Scientist: What stands out on this target is a phenylalanine in a helix, which several loops of the starting nanobody press against. The target is Atg10 from Drosophila, a ubiquitin-like-conjugating enzyme that works in autophagy. Which sequences do we begin with?

Colleague: These two, each numbered sequentially from its first residue, so the nanobody numbers follow no antibody scheme.
Target, Drosophila Atg10: MGDLSWNEFLSQAKQFYEISQELGDAWILQEKDSNPPNTFLKISQKIKNQKDLVNVEYHVVYSVSYQVPMLFLQAHRSDGSLLDLDAVWQLFMPETNSEDLYQILTQMDHPVLFRPFMALHPCRTAEVLKQFGEPSKNQVLTFISLYGPKVQLHLQNAYGLATKYT
Starting nanobody: QVQLVESGGGLVRPGGSLRLSCAASGSISISTLFGWYRQAPGKQRELVARIATEILINYADSVKGRFTISRDNAKNAVYLQMNSLKPEDTAVYYCNAGDIDDPDADYWGQGTQVTVSS
The structures and the verdicts on binding both come from a prediction model; nothing here is measured at the bench.

Scientist: So the phenylalanine is the target's Phe132. What surrounds it in the starting model?

Colleague: The nanobody's Leu33, in CDR1, and Arg50 and Ala52, in CDR2, all pack against it. Further along CDR2, Ile55 and Leu56 reach the target's Ser145, and Glu54 hydrogen-bonds to Asn157. CDR3 covers another patch, with Ile100 against Val128, Leu146 and Tyr147. Each step makes one edit to the best design so far, the incumbent.

Scientist: The first step is in CDR3: Asp101→Phe. Asp101 forms a salt bridge with the target's Lys150. What happens?

Colleague: The edit is predicted to boost binding, so Phe101 is carried forward. The salt bridge goes, and the new ring packs against Ile104, Leu120, Tyr147 and the Lys150 side chain. A likely reason is that a large, nonpolar ring suits this mostly nonpolar patch better than a small charged group does. Other contacts shift too: the backbones of Asp99 and Ile100 now hydrogen-bond to Arg124 and Tyr147, while Thr53 loses its hydrogen bond to Ser145.

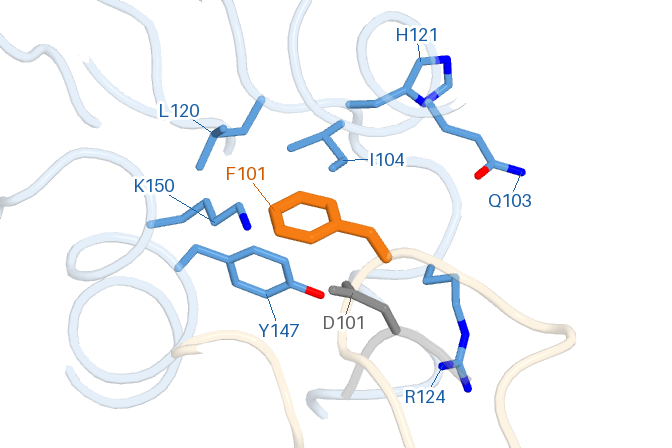
Asp101→Phe on the nanobody, with the old side chain in gray, the new one in orange and target residues including Ile104, Leu120, Tyr147 and Lys150 in blue. Dashes in these pictures mark polar contacts in a single prediction; some don't hold up in repeat predictions, and the text doesn't count them.

Scientist: Next is CDR1, with Ile30→Ser. Ile30 lies against the target's Pro149 and Lys150. Does the swap matter?

Colleague: By the model, binding stays about level, so the incumbent keeps Ile30. Serine is smaller and polar, and it makes only marginal contact with Pro149 and Lys150. Since losing that packing costs nothing visible, the isoleucine probably contributes little here.

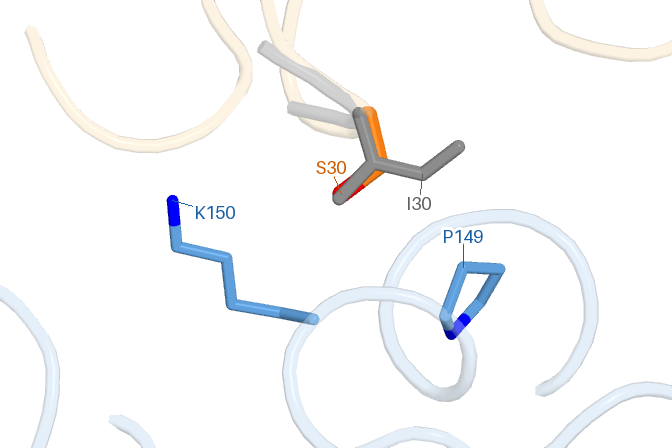
Ile30→Ser on the nanobody, beside the target's Pro149 and Lys150.

Scientist: Then Arg50→Tyr, in CDR2. The arginine side chain packs on the target's Gln131 and Phe132 and hydrogen-bonds to the backbone of Gln131. How does tyrosine do?

Colleague: It is predicted to bind worse, and Arg50 stays. Yet tyrosine still packs on Gln131 and Phe132, and it hydrogen-bonds to the backbone of Phe132 instead. On paper that is a near-even trade, so the contacts don't explain the drop.

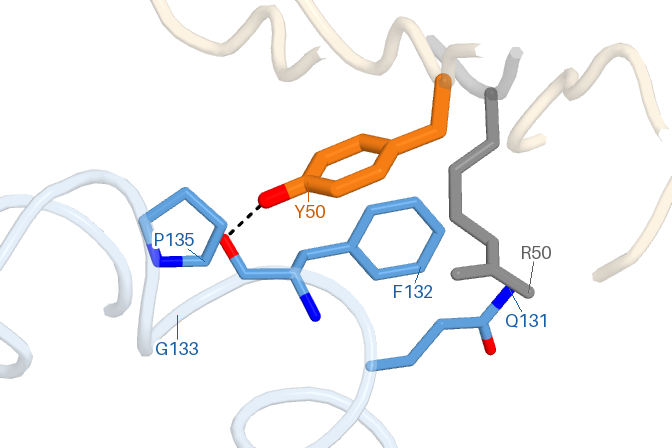
Arg50→Tyr on the nanobody, with the target's Gln131, Phe132, Gly133 and Pro135.

Scientist: Back to position 101, where the incumbent has phenylalanine. This step is Phe101→Thr.

Colleague: That edit is predicted to diminish binding strongly, and it is dropped. The model can't place the complex reliably with threonine there, so no new contacts can be read. What is given up is the ring's packing on Ile104, Leu120, Tyr147 and Lys150. Threonine is probably too small and too polar to replace it.

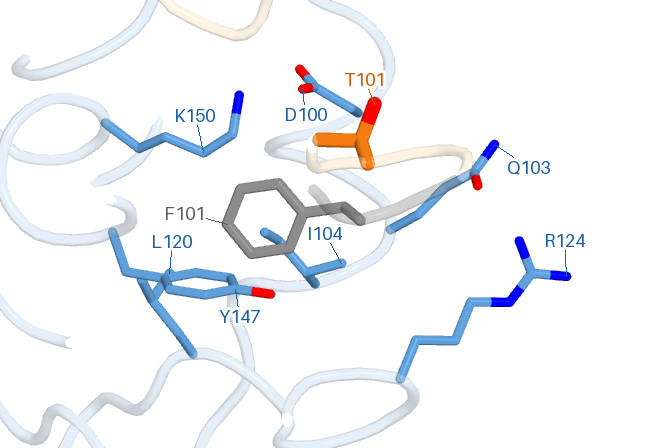
Phe101→Thr on the nanobody, with target residues including Ile104, Leu120, Tyr147 and Lys150.

Scientist: Two residues earlier in CDR3 comes Asp99→Ser. Asp99 hydrogen-bonds to the target's Arg124 through its backbone. Does the side chain count?

Colleague: It seems to: the serine version is less likely to bind, by the model, and Asp99 remains. The backbone hydrogen bond to Arg124 survives the edit, so the listed contacts don't account for the loss. One possibility is charge, since aspartate is negative and Arg124 is positive, but no direct salt bridge appears between them.

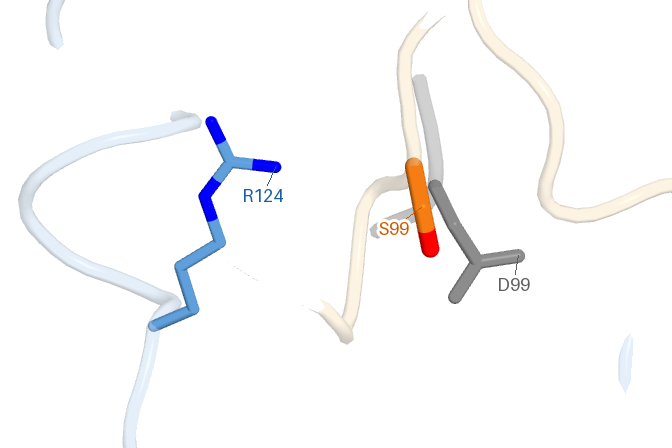
Asp99→Ser on the nanobody, beside the target's Arg124.

Scientist: Now Leu33→Met, in CDR1, facing Phe132.

Colleague: It scores level with the incumbent, and Leu33 stays. Methionine keeps the packing on Phe132 and adds some on Val128. Both side chains are nonpolar and similar in size, which may be why the model hardly separates them.

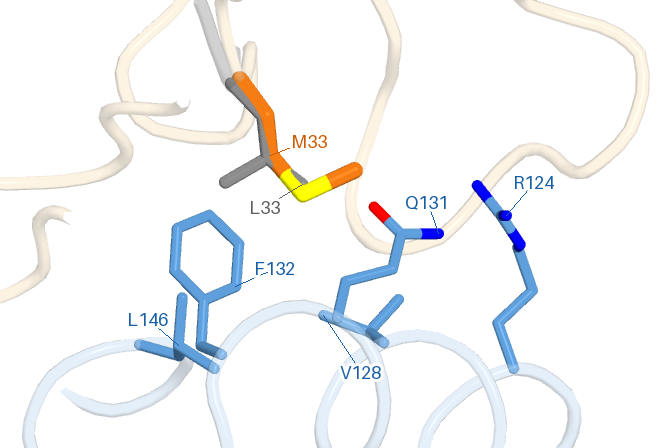
Leu33→Met on the nanobody, with target residues including Val128, Gln131 and Phe132.

Scientist: And Asp102→Ala, in CDR3? Asp102 has only slight contact with the target's Gln103 and Arg124.

Colleague: No real change is predicted, so Asp102 is kept. Alanine makes no lasting contact with the target. Nearby, the nanobody's Asp104 picks up a salt bridge with Arg124 while the backbone hydrogen bond from Asp99 disappears. Those two shifts may offset each other.

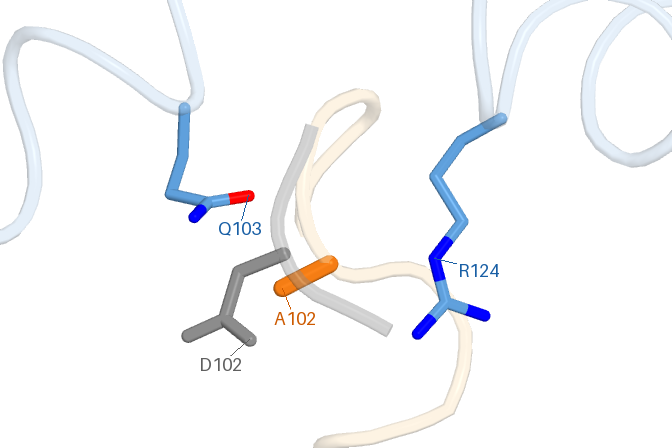
Asp102→Ala on the nanobody, with the target's Gln103 and Arg124.

Scientist: The next step is Ser29→Leu, in CDR1, at the fringe near Lys150.

Colleague: Binding is again predicted to hold about steady, and the incumbent is unchanged. Serine only grazes Lys150, and so does leucine. A larger nonpolar side chain gains nothing if it finds no surface to cover.

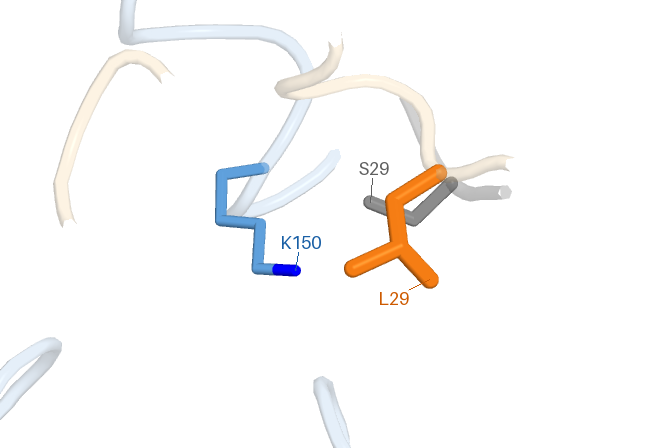
Ser29→Leu on the nanobody, beside the target's Lys150.

Scientist: Position 33 again, this time Leu33→Tyr. What does an aromatic residue with a hydroxyl do against Phe132?

Colleague: It is predicted to bind better than the incumbent, so Tyr33 is carried forward. Leucine packs on Phe132 alone. Tyrosine keeps that packing, extends it to Gln131 and adds a hydrogen bond to Gln131. The likely benefit is that one side chain serves both a nonpolar and a polar neighbor, something neither leucine nor methionine can do.

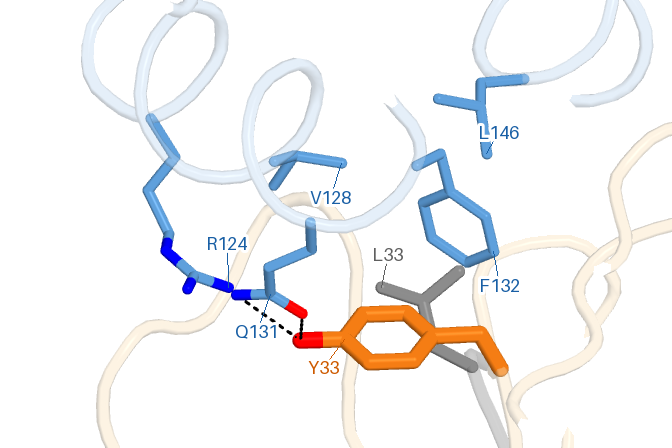
Leu33→Tyr on the nanobody, with target residues including Val128, Gln131, Phe132 and Leu146.

Scientist: If tyrosine can do that at 33, what about Phe101→Tyr in CDR3?

Colleague: There it scores below the incumbent, and Phe101 stays. The tyrosine ring still packs on Ile104, Tyr147 and Lys150 but loses Leu120. The backbone hydrogen bonds from Asp99 to Arg124 and from Ile100 to Tyr147 vanish as well. The added hydroxyl finds no hydrogen bond, so it probably brings polarity to a nonpolar spot without any return.

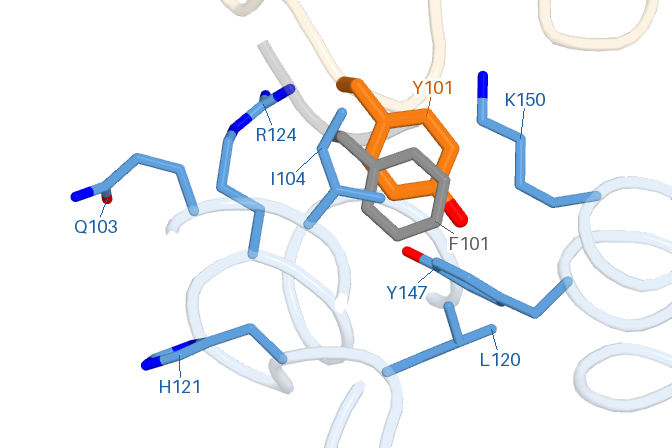
Phe101→Tyr on the nanobody, with target residues including Ile104, Leu120, Tyr147 and Lys150.

Scientist: Ile30→Phe returns to the CDR1 residue beside Pro149 and Lys150, now with a bigger side chain.

Colleague: Phenylalanine is predicted to bind worse there, and Ile30 is retained. It packs on the same two residues, so its extra size earns no new partner. Meanwhile the backbone hydrogen bond from Ile100 to Tyr147 is lost. Perhaps the bulkier ring disturbs its surroundings, though the contacts can't prove that.

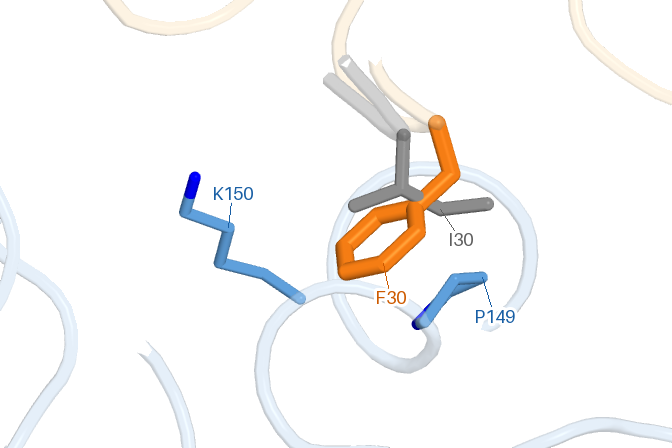
Ile30→Phe on the nanobody, beside the target's Pro149 and Lys150.

Scientist: In CDR2, Thr53 now only brushes the target's Ser145. The edit is Thr53→Asn.

Colleague: This one is predicted to boost binding, and Asn53 joins the incumbent. Its side chain hydrogen-bonds to Ser145, both to the backbone and to the side chain. Asparagine's amide can both donate and accept hydrogen bonds, which plausibly suits this polar spot. Around it, Ile55 gains packing on Leu155 and Leu56 on Phe132, while the Asp99 backbone bond to Arg124 drops out.

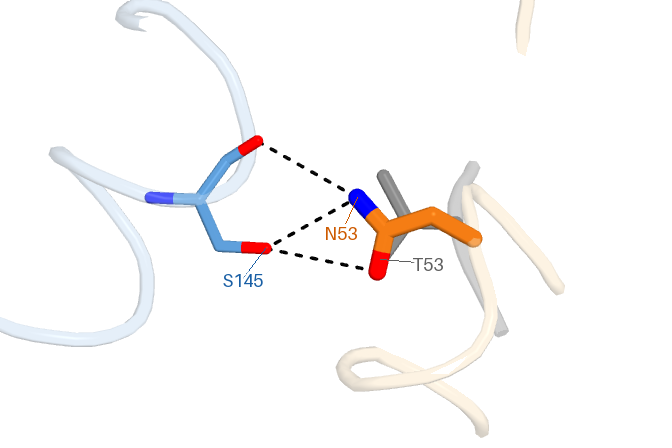
Thr53→Asn on the nanobody, beside the target's Ser145.

Scientist: Leu56→Ala, also in CDR2, removes most of a side chain that packs on Phe132, Thr142, Ser145 and Leu146. What then?

Colleague: By the model, the edit is far more likely to bind, and Ala56 is carried forward. Alanine keeps Phe132 and Leu146 but gives up Thr142 and Ser145. Next door, Ile55 gains packing on Leu141 and Ser145, though it loses Asn157. The smaller side chain may make room for Ile55 to settle in, so fewer contacts at one position needn't mean a poorer interface.

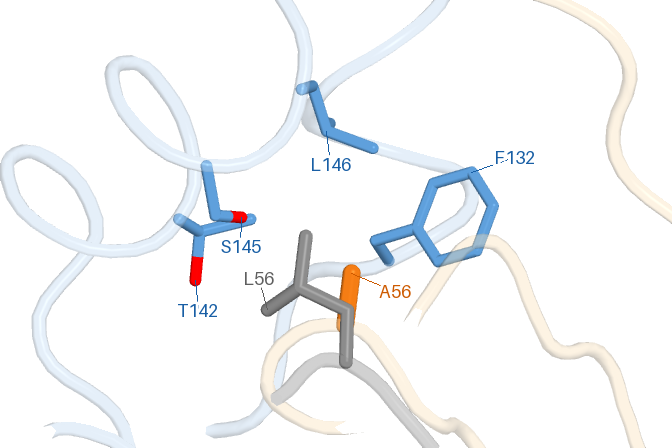
Leu56→Ala on the nanobody, with the target's Phe132, Thr142, Ser145 and Leu146.

Scientist: Position 101 comes up once more, with Phe101→Ser.

Colleague: Serine is predicted to diminish binding, and Phe101 stays. It hydrogen-bonds to Lys150 but leaves Ile104, Leu120 and Tyr147 without their packing partner. Ser31 and Arg50 gain hydrogen bonds, to Lys150 and Gln131, while Tyr33 loses its own to Gln131. The new polar contacts apparently don't make up for the missing ring.

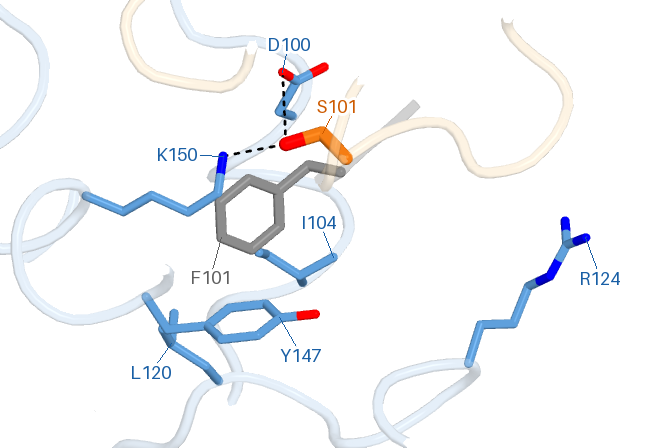
Phe101→Ser on the nanobody, with target residues including Ile104, Leu120, Tyr147 and Lys150.

Scientist: Glu54→Gln, in CDR2, takes away a negative charge facing Asn157.

Colleague: The prediction barely moves, and Glu54 stays. Glutamate hydrogen-bonds to Asn157, whereas glutamine only packs on it. Asn157 is uncharged, so the charge itself may matter little here.

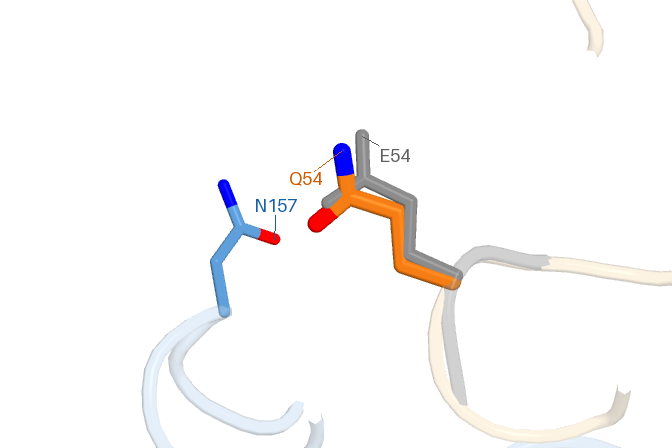
Glu54→Gln on the nanobody, beside the target's Asn157.

Scientist: And Ile51→Trp, in CDR2, where the isoleucine just grazes Phe132?

Colleague: It scores about even with the incumbent, which keeps Ile51. Tryptophan also just grazes Phe132, so its large ring gains no real hold. Ile30 and Glu54 recover packing on Lys150 and Asn157, with no visible benefit.

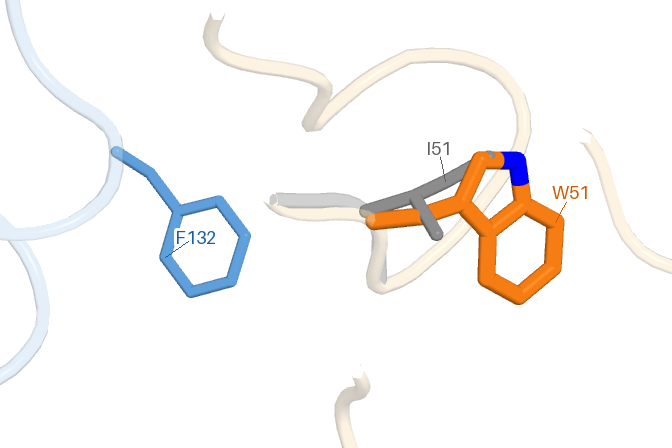
Ile51→Trp on the nanobody, beside the target's Phe132.

Scientist: Which design stands as the overall best?

Colleague: The incumbent with Asp101→Phe + Leu33→Tyr + Thr53→Asn + Leu56→Ala, predicted to bind far better than the starting nanobody.
Final nanobody: QVQLVESGGGLVRPGGSLRLSCAASGSISISTYFGWYRQAPGKQRELVARIANEIAINYADSVKGRFTISRDNAKNAVYLQMNSLKPEDTAVYYCNAGDIFDPDADYWGQGTQVTVSS

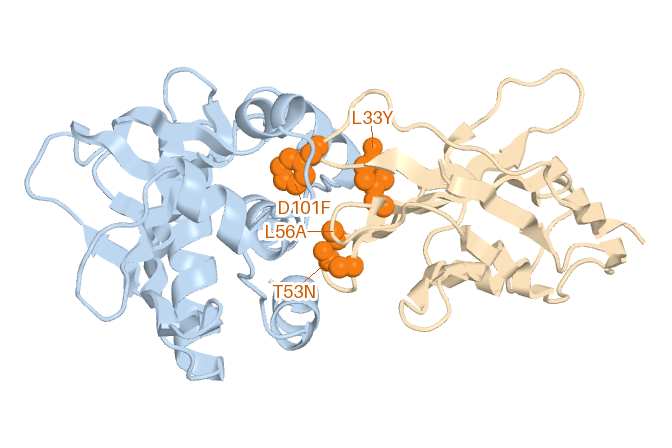
The whole final complex, with the target in pale blue, the nanobody in pale orange and the side chains that differ from the start as orange spheres.

Scientist: What, then, does this target want from a binder?

Colleague: The predictions favor a large, purely nonpolar ring at 101, over Ile104, Leu120 and Tyr147; aspartate, threonine, serine and even tyrosine all fare worse there. At 33 they favor tyrosine, which packs on Phe132 and can reach Gln131. Asparagine suits 53, facing Ser145, and a small alanine suits 56, beside a well-packed Ile55.

Scientist: And what should be left alone or avoided?

Colleague: Keep Arg50 and Asp99, since the one replacement tried at each is predicted to hurt, for reasons the contacts leave open. Avoid polar groups at 101 and extra bulk at 30, where serine is tolerated but phenylalanine is not. The single edits tried at 29, 51, 54 and 102 change little, so those positions look less pressing. Ile55 and Ile100 pack widely in the final model, but neither is ever varied, so their importance is only an inference.